A nanobody against an archaeal ASCH domain protein

The target was an ASCH domain-containing protein from Candidatus Thermoplasmatota.

Target sequence: MRLDFSREFVDLILRGRKRSTLRLGPKPLFPGLVVELTTGGRRFGRALVREVRFLLWSEVTEEIARMDGFGSRAELEEALERIYGRRPRNGDFFTLIVFELL

Starting nanobody, numbered sequentially along its chain: QVQLQESGGGLVQAGGSLRLSCAASGTLLSNGIAGWYRQAPGKERELVAGITPGGDATYADSVKGRFTISRDNAKNTVYLQMNSLKPEDTAVYYCAVFVRDRSRPGRTLTYWGQGTQVTVSS

Predicted structure:
Amino acid sequence: MRLDFSREFVDLILRGRKRSTLRLGPKPLFPGLVVELTTGGRRFGRALVREVRFLLWSEVTEEIARMDGFGSRAELEEALERIYGRRPRNGDFFTLIVFELL
Amino acid sequence: QVQLQESGGGLVQAGGSLRLSCAASGTLLSNGIAGWYRQAPGKERELVAGITPGGDATYADSVKGRFTISRDNAKNTVYLQMNSLKPEDTAVYYCAVFVRDRSRPGRTLTYWGQGTQVTVSS
Repeated sequence: MRLDFSREFVDLILRGRKRSTLRLGPKPLFPGLVVELTTGGRRFGRALVREVRFLLWSEVTEEIARMDGFGSRAELEEALERIYGRRPRNGDFFTLIVFELL
Repeated sequence: QVQLQESGGGLVQAGGSLRLSCAASGTLLSNGIAGWYRQAPGKERELVAGITPGGDATYADSVKGRFTISRDNAKNTVYLQMNSLKPEDTAVYYCAVFVRDRSRPGRTLTYWGQGTQVTVSS
């Protein structure tokens, strides 16, 4: 199983500042799964999935945004807009994957 | 009260098959993700297979191609079909369910069964 990231997040992950990823929709990821971390198809590490949460966008907090490697919920929102092509709506369903770099 | 009841474990010869069942009560399995975990003596509990409400499955590399996870929504039950069993599959197998906490938005509740022993003799 692979988790792909934009190149801009690789250093944040490797330095421990990004310890989660917020993905739109349901994802087949489970606590205890070991995943390969990739960017543009290249592996840069491995991680252990520690926790999986199911969140509506309205339930995403500033604390979650910081764990996700952003300075604020507003910054996370802007990143999600770049990734998905639109701003998230309050009822949008996300999977939060909390991981530990191996 | 959420309860998970595993069944189907036992003693089996290498190369044999077993089917584990996990019947849930007090919650719907469609409300979250479910999985089978195992713990061998002296080892940490590890993920074997998981399944989403939509039926998407993920497997540990060590069981891929031999084990199949499935679900029956009408029976509120998750299954693990274990084929081509090996002695290293010997473990206590646990059912787990991860569901949204209705009282604390953004939080997830985890429920575990009590486990069922699988022993594979050589």

All structures and effects on binding described here were predicted by computation, not measured.

The first step substituted R to Y at position 107, in the nanobody's CDR3, and the variant underperformed the starting design by a wide margin in silico. The arginine had sat near the target's R53, placing two positive charges together. Tyrosine removed that pairing, yet the variant had no reliable modelled pose, so its contacts offered no explanation. The starting sequence remained the working design.

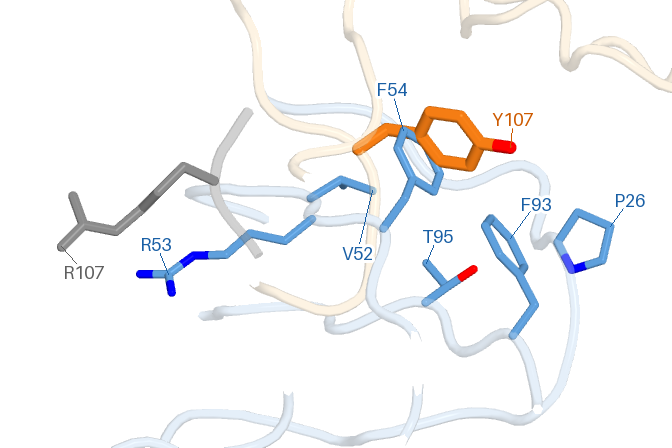
R to Y at position 107, superposed on the earlier pose near target V52, R53 and F54, with the old side chain gray, the new one orange and target residues blue. These views use one predicted model apiece and draw its polar contacts as dashes; the text counts only contacts that most of the models share.

Next came T to L at position 108, also in CDR3. It was predicted to diminish binding sharply and was set aside. Threonine had formed a hydrogen bond to the backbone of the target's V52. Leucine instead lay against V52 and F54, while the nanobody's R100 lost its packing against F54. The exposed backbone of a strand offers polar partners, and greasy contact was probably a poor trade for one of them.

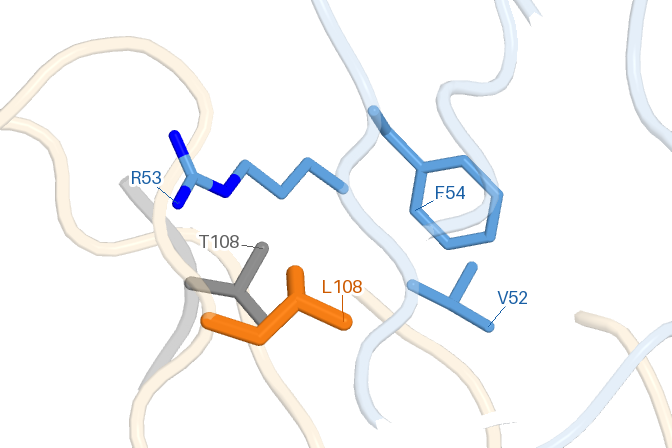
T to L at position 108, beside target V52, R53 and F54.

The following step combined G to V at position 50, in CDR2, with G to N at position 106, in CDR3. The pair greatly underperformed in silico and was dropped. G50 had only grazed the target's F30, and G106 had brushed R53, F54, L55 and E59. Glycine fits spaces and backbone shapes that other residues cannot, so either substitution might have been disruptive, but no dependable pose emerged to tell them apart.

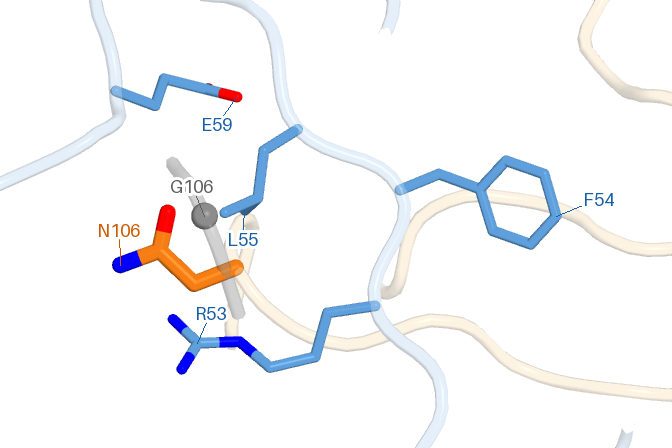
G to N at position 106, with target R53, F54, L55 and E59.

D to E at position 56, in CDR2, was then paired with G to K at position 106. Predicted binding fell steeply, and neither was kept. The longer glutamate rested on the target's P28, which aspartate had scarcely reached. K106 made a backbone hydrogen bond to the target's R53, and the nanobody's R107 no longer sat close to that like charge. These changes looked benign and did not account for the loss.

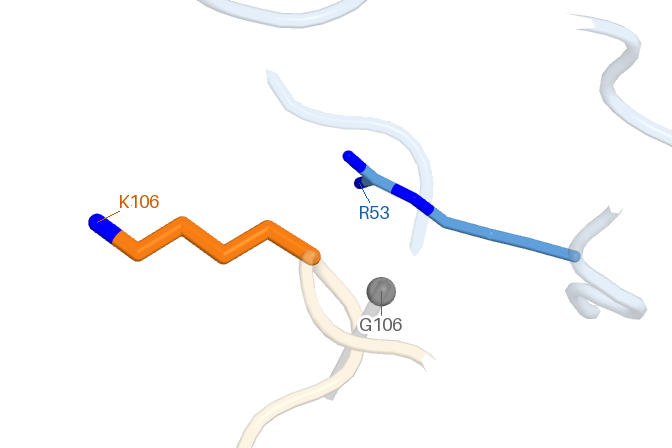
G to K at position 106 near target R53, with the old nanobody superposed on the new pose.

Two CDR2 substitutions followed, I to L at position 51 and D to Q at position 56. Together they underperformed the working design in silico and were discarded. Leucine, like isoleucine, made only glancing contact with the target's F30, while glutamine settled against P28. Reaching that proline was evidently no guarantee of a gain, although the cost could have come from either position.

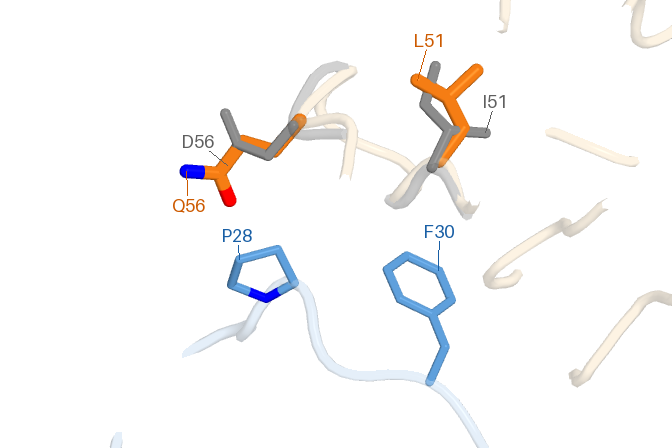
D to Q at position 56 and I to L at position 51, with target P28 and F30.

T to W at position 108 was tried alone and was predicted to diminish binding severely. The variant could not be placed on the target with confidence. Like leucine, tryptophan is larger than threonine and lacks its hydroxyl, which suggested that the site beside the target's V52 backbone suited a compact, polar residue. T108 stayed.

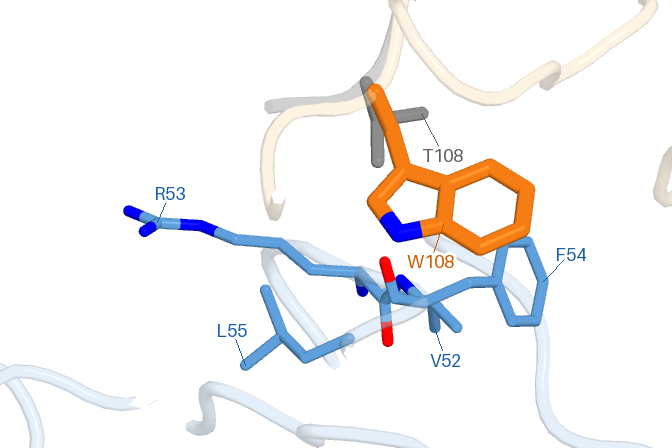
T to W at position 108, superposed on the earlier pose beside target V52, R53, F54 and L55.

The next step joined I to Y at position 33, in CDR1, with R to W at position 107. This variant outperformed the starting sequence in silico and became the working design. Isoleucine had packed against the target's F30, V52 and F54. Tyrosine kept the two phenylalanines, gave up V52, and added both packing and a backbone hydrogen bond at K27. W107 lay against the target's R53, replacing a pairing of like charges with an aromatic ring, a common partner for arginine.

Nearby, the nanobody's F98 gained contact with the target's F54, G106 formed a backbone hydrogen bond to R53, and T108 moved its hydrogen bond from the backbone of V52 to that of F54. Neither substitution could be credited alone, and the earlier tyrosine at 107 cautioned against assuming that any aromatic residue would serve there.

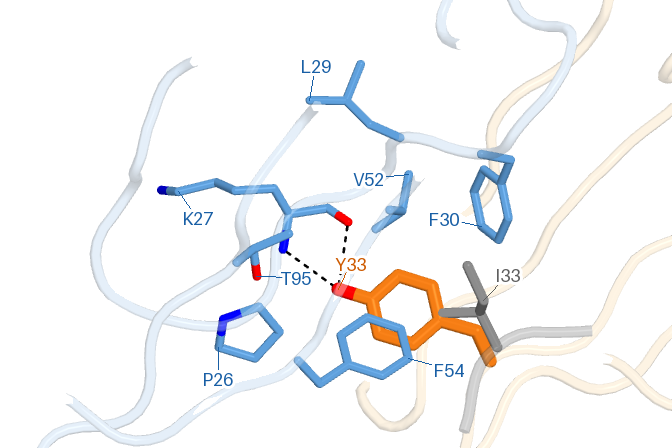
I to Y at position 33, among target K27, F30, V52 and F54.

Y to R at position 33 was then combined with G to F at position 50. The result underperformed badly in silico, and the working design was unchanged. With no trustworthy pose, the cause remained uncertain. Arginine removed the ring that had fitted against the target's K27, F30 and F54 and put a positive charge where it might meet that lysine. Phenylalanine added considerable bulk where glycine had been just within reach of F30.

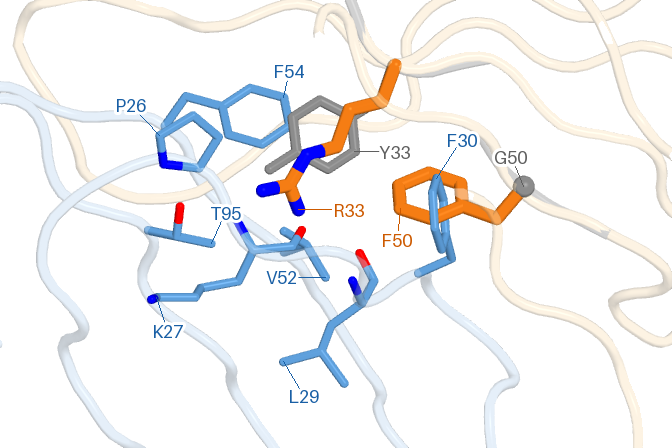
Y to R at position 33 and G to F at position 50, superposed on the earlier pose near target K27, F30 and F54.

S to R at position 30, in CDR1, was predicted to boost binding and was carried forward. Neither serine nor arginine touched the target consistently. Elsewhere, the nanobody's T108 regained its hydrogen bond to the backbone of the target's V52. An indirect effect on the loops was possible, but the contacts did not show how it would arise.

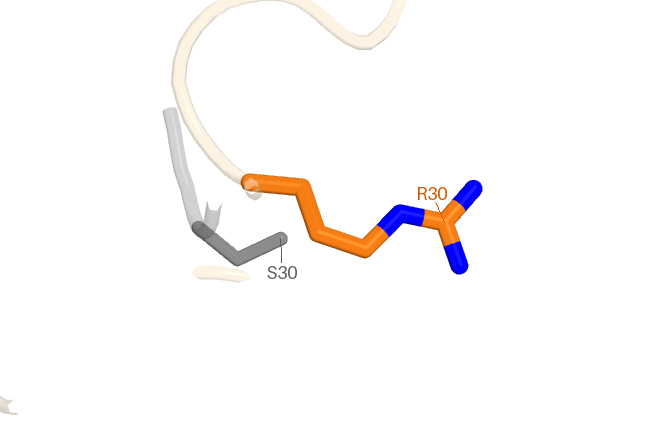
S to R at position 30, with no target residue close enough to be drawn.

Within CDR3, R to Y at position 100 was tested with G to F at position 106. A large drop in predicted binding ruled the pair out. Tyrosine preserved arginine's packing and backbone hydrogen bond at the target's F54 but could not keep its salt bridge to E59, which the nanobody's R102 took up. G106, by now making backbone hydrogen bonds to the target's R53 and E59, gave way to a ring lying against L55, E59 and I64. The nanobody also lost packing from Y33 to K27, from F98 to F54 and from W107 to R53. The new contacts appeared to come at the expense of the surrounding fit.

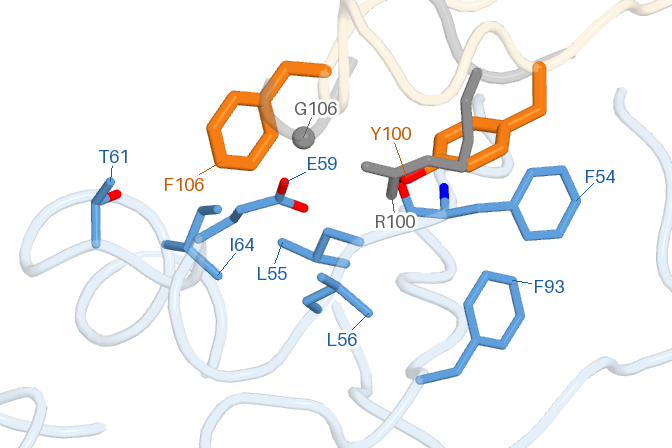
R to Y at position 100 and G to F at position 106, with target F54, L55, E59 and I64.

Another step brought D to L at position 56 together with T to A at position 58, both in CDR2. It outperformed the working design in silico and replaced it. Leucine packed against the target's P28, where aspartate had made little contact. Alanine surrendered threonine's hydrogen bond to the P28 backbone but still touched the target's F30 and L33. This largely nonpolar patch plausibly suited nonpolar partners. Glutamate and glutamine had also reached P28 without a gain, though every substitution at 56 came with a second one, leaving leucine's share unresolved.

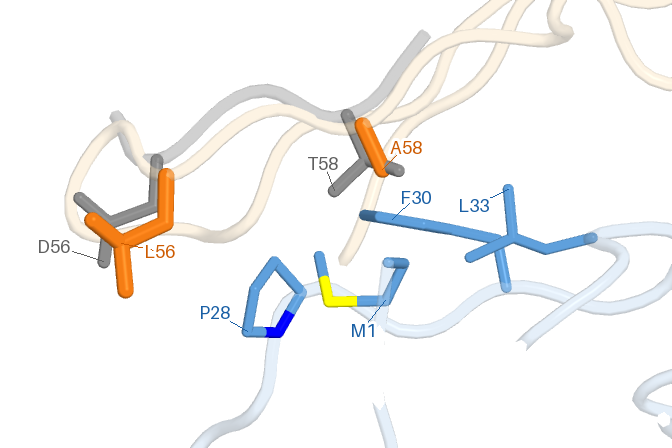
T to A at position 58 and D to L at position 56, with target P28, F30 and L33.

Y to D at position 33 and R to S at position 100 came next. They were predicted to diminish binding greatly and were not retained. Aspartate kept only the contact with the target's F54, losing K27 and F30, and serine held none of arginine's interactions with F54 and E59. The nanobody shifted on the target, and its T52 lost P28, its F98 lost F54, and its G106 lost the hydrogen bond to E59. Shortening two well-connected side chains at once probably left too little to hold the pose.

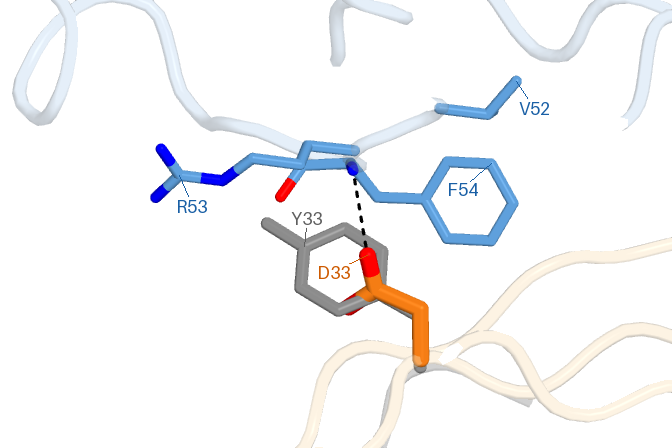
Y to D at position 33 near target V52, R53 and F54, with the old nanobody superposed on the new pose.

The subsequent step paired I to E at position 51 with R to E at position 100. In silico, this variant heavily underperformed the working design, which stood. No pose could be assigned reliably. Charge reversal at 100 would have turned the salt bridge to the target's E59 into a repulsion. I51 had hardly met the target's F30, but this position usually faces a nanobody's core, where a charge could also have done harm.

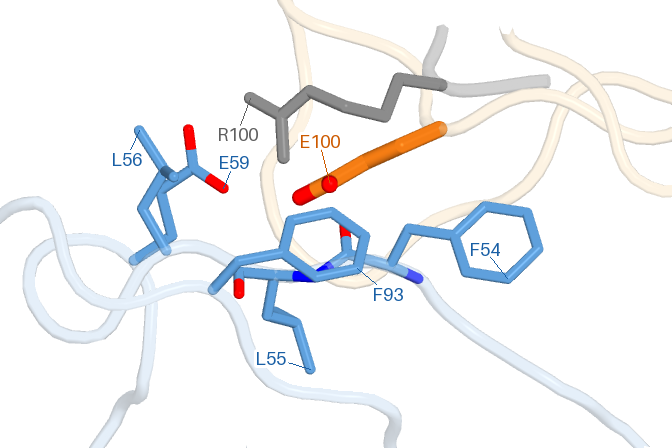
R to E at position 100, superposed on the earlier pose near target F54, L55 and E59.

A to S at position 58, made on its own, was predicted to diminish binding, so alanine was kept. Serine maintained the packing against the target's F30 and L33 and restored the hydrogen bond to the P28 backbone once made by threonine. That bond may not have repaid the cost of taking a hydroxyl out of water and setting it beside hydrophobic side chains.

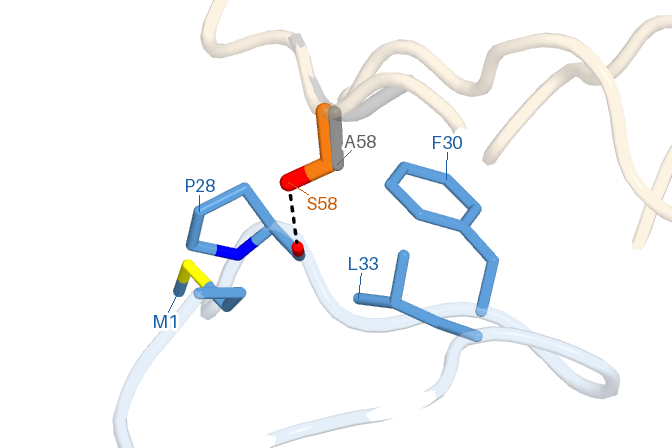
A to S at position 58, with target P28, F30 and L33.

G to P at position 106 was combined with T to A at position 108. The combination underperformed markedly in silico and was abandoned. Proline, which has no backbone NH and restricts the shape of a loop, rested on the target's R53 without glycine's hydrogen bonds to R53 and E59. Alanine lost threonine's hydrogen bond to the target's V52 and its packing against F54, and only skimmed V52. Either loss could have loosened CDR3.

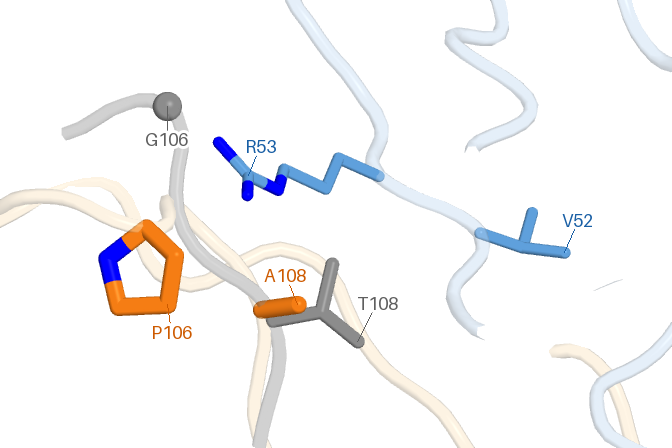
G to P at position 106 and T to A at position 108 near target V52 and R53, with the old nanobody superposed on the new pose.

V to I at position 99, in CDR3, left predicted binding essentially unchanged, and valine remained. Both residues made only marginal contact with the target's F54, so the extra methyl group apparently had little to engage.

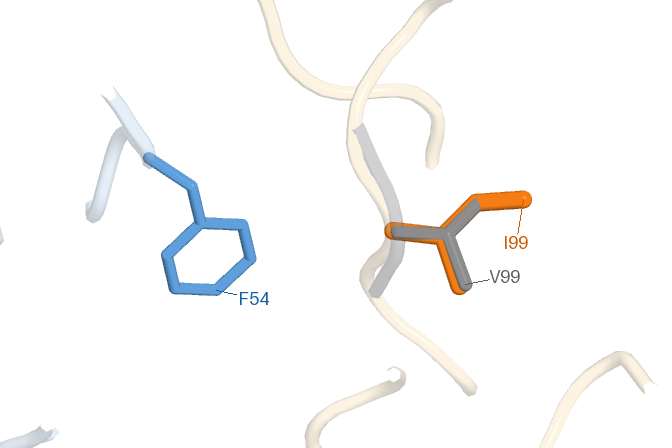
V to I at position 99, beside target F54.

The best design overall carried S to R at position 30, I to Y at position 33, D to L at position 56, T to A at position 58 and R to W at position 107. It far outperformed the starting nanobody in silico, and its interface was modelled with confidence.

Final sequence: QVQLQESGGGLVQAGGSLRLSCAASGTLLRNGYAGWYRQAPGKERELVAGITPGGLAAYADSVKGRFTISRDNAKNTVYLQMNSLKPEDTAVYYCAVFVRDRSRPGWTLTYWGQGTQVTVSS

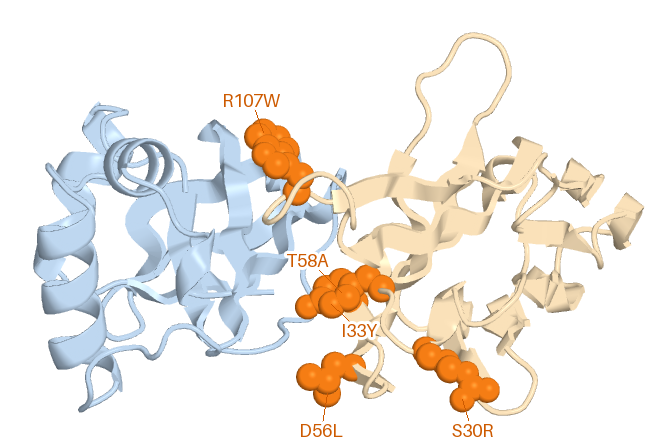
The whole final complex, with the target pale blue, the nanobody pale orange and the side chains that differ from the start as orange spheres.

The predictions favored a binder that covered two neighboring parts of this target. On the stretch from K27 to L33, they favored mostly nonpolar contact: the nanobody's T52 and L56 on P28, A58 and framework L47 on F30 and L33, and F98 on P31, with framework Y37 hydrogen bonding to the P31 backbone. A tyrosine at nanobody position 33 linked the two parts, bonding to the target's K27 backbone while packing against F30 and F54.

Along the target's V52 to F54 strand and at E59, the predictions favored backbone hydrogen bonds and matched charge. The nanobody supplied a long, positive R100 for F54 and E59, a small hydroxyl-bearing T108 for the V52 backbone, G106 for backbone bonds to R53 and E59, P105 against E59, and W107 against R53. Arginine at nanobody position 30 helped without steady contact. Single substitutions argued against bulky hydrophobic residues at 108, serine at 58 and, in the starting background, tyrosine at 107. Paired substitutions argued, less directly, against replacing G50, I51, R100 or G106, and against a charged residue at 33.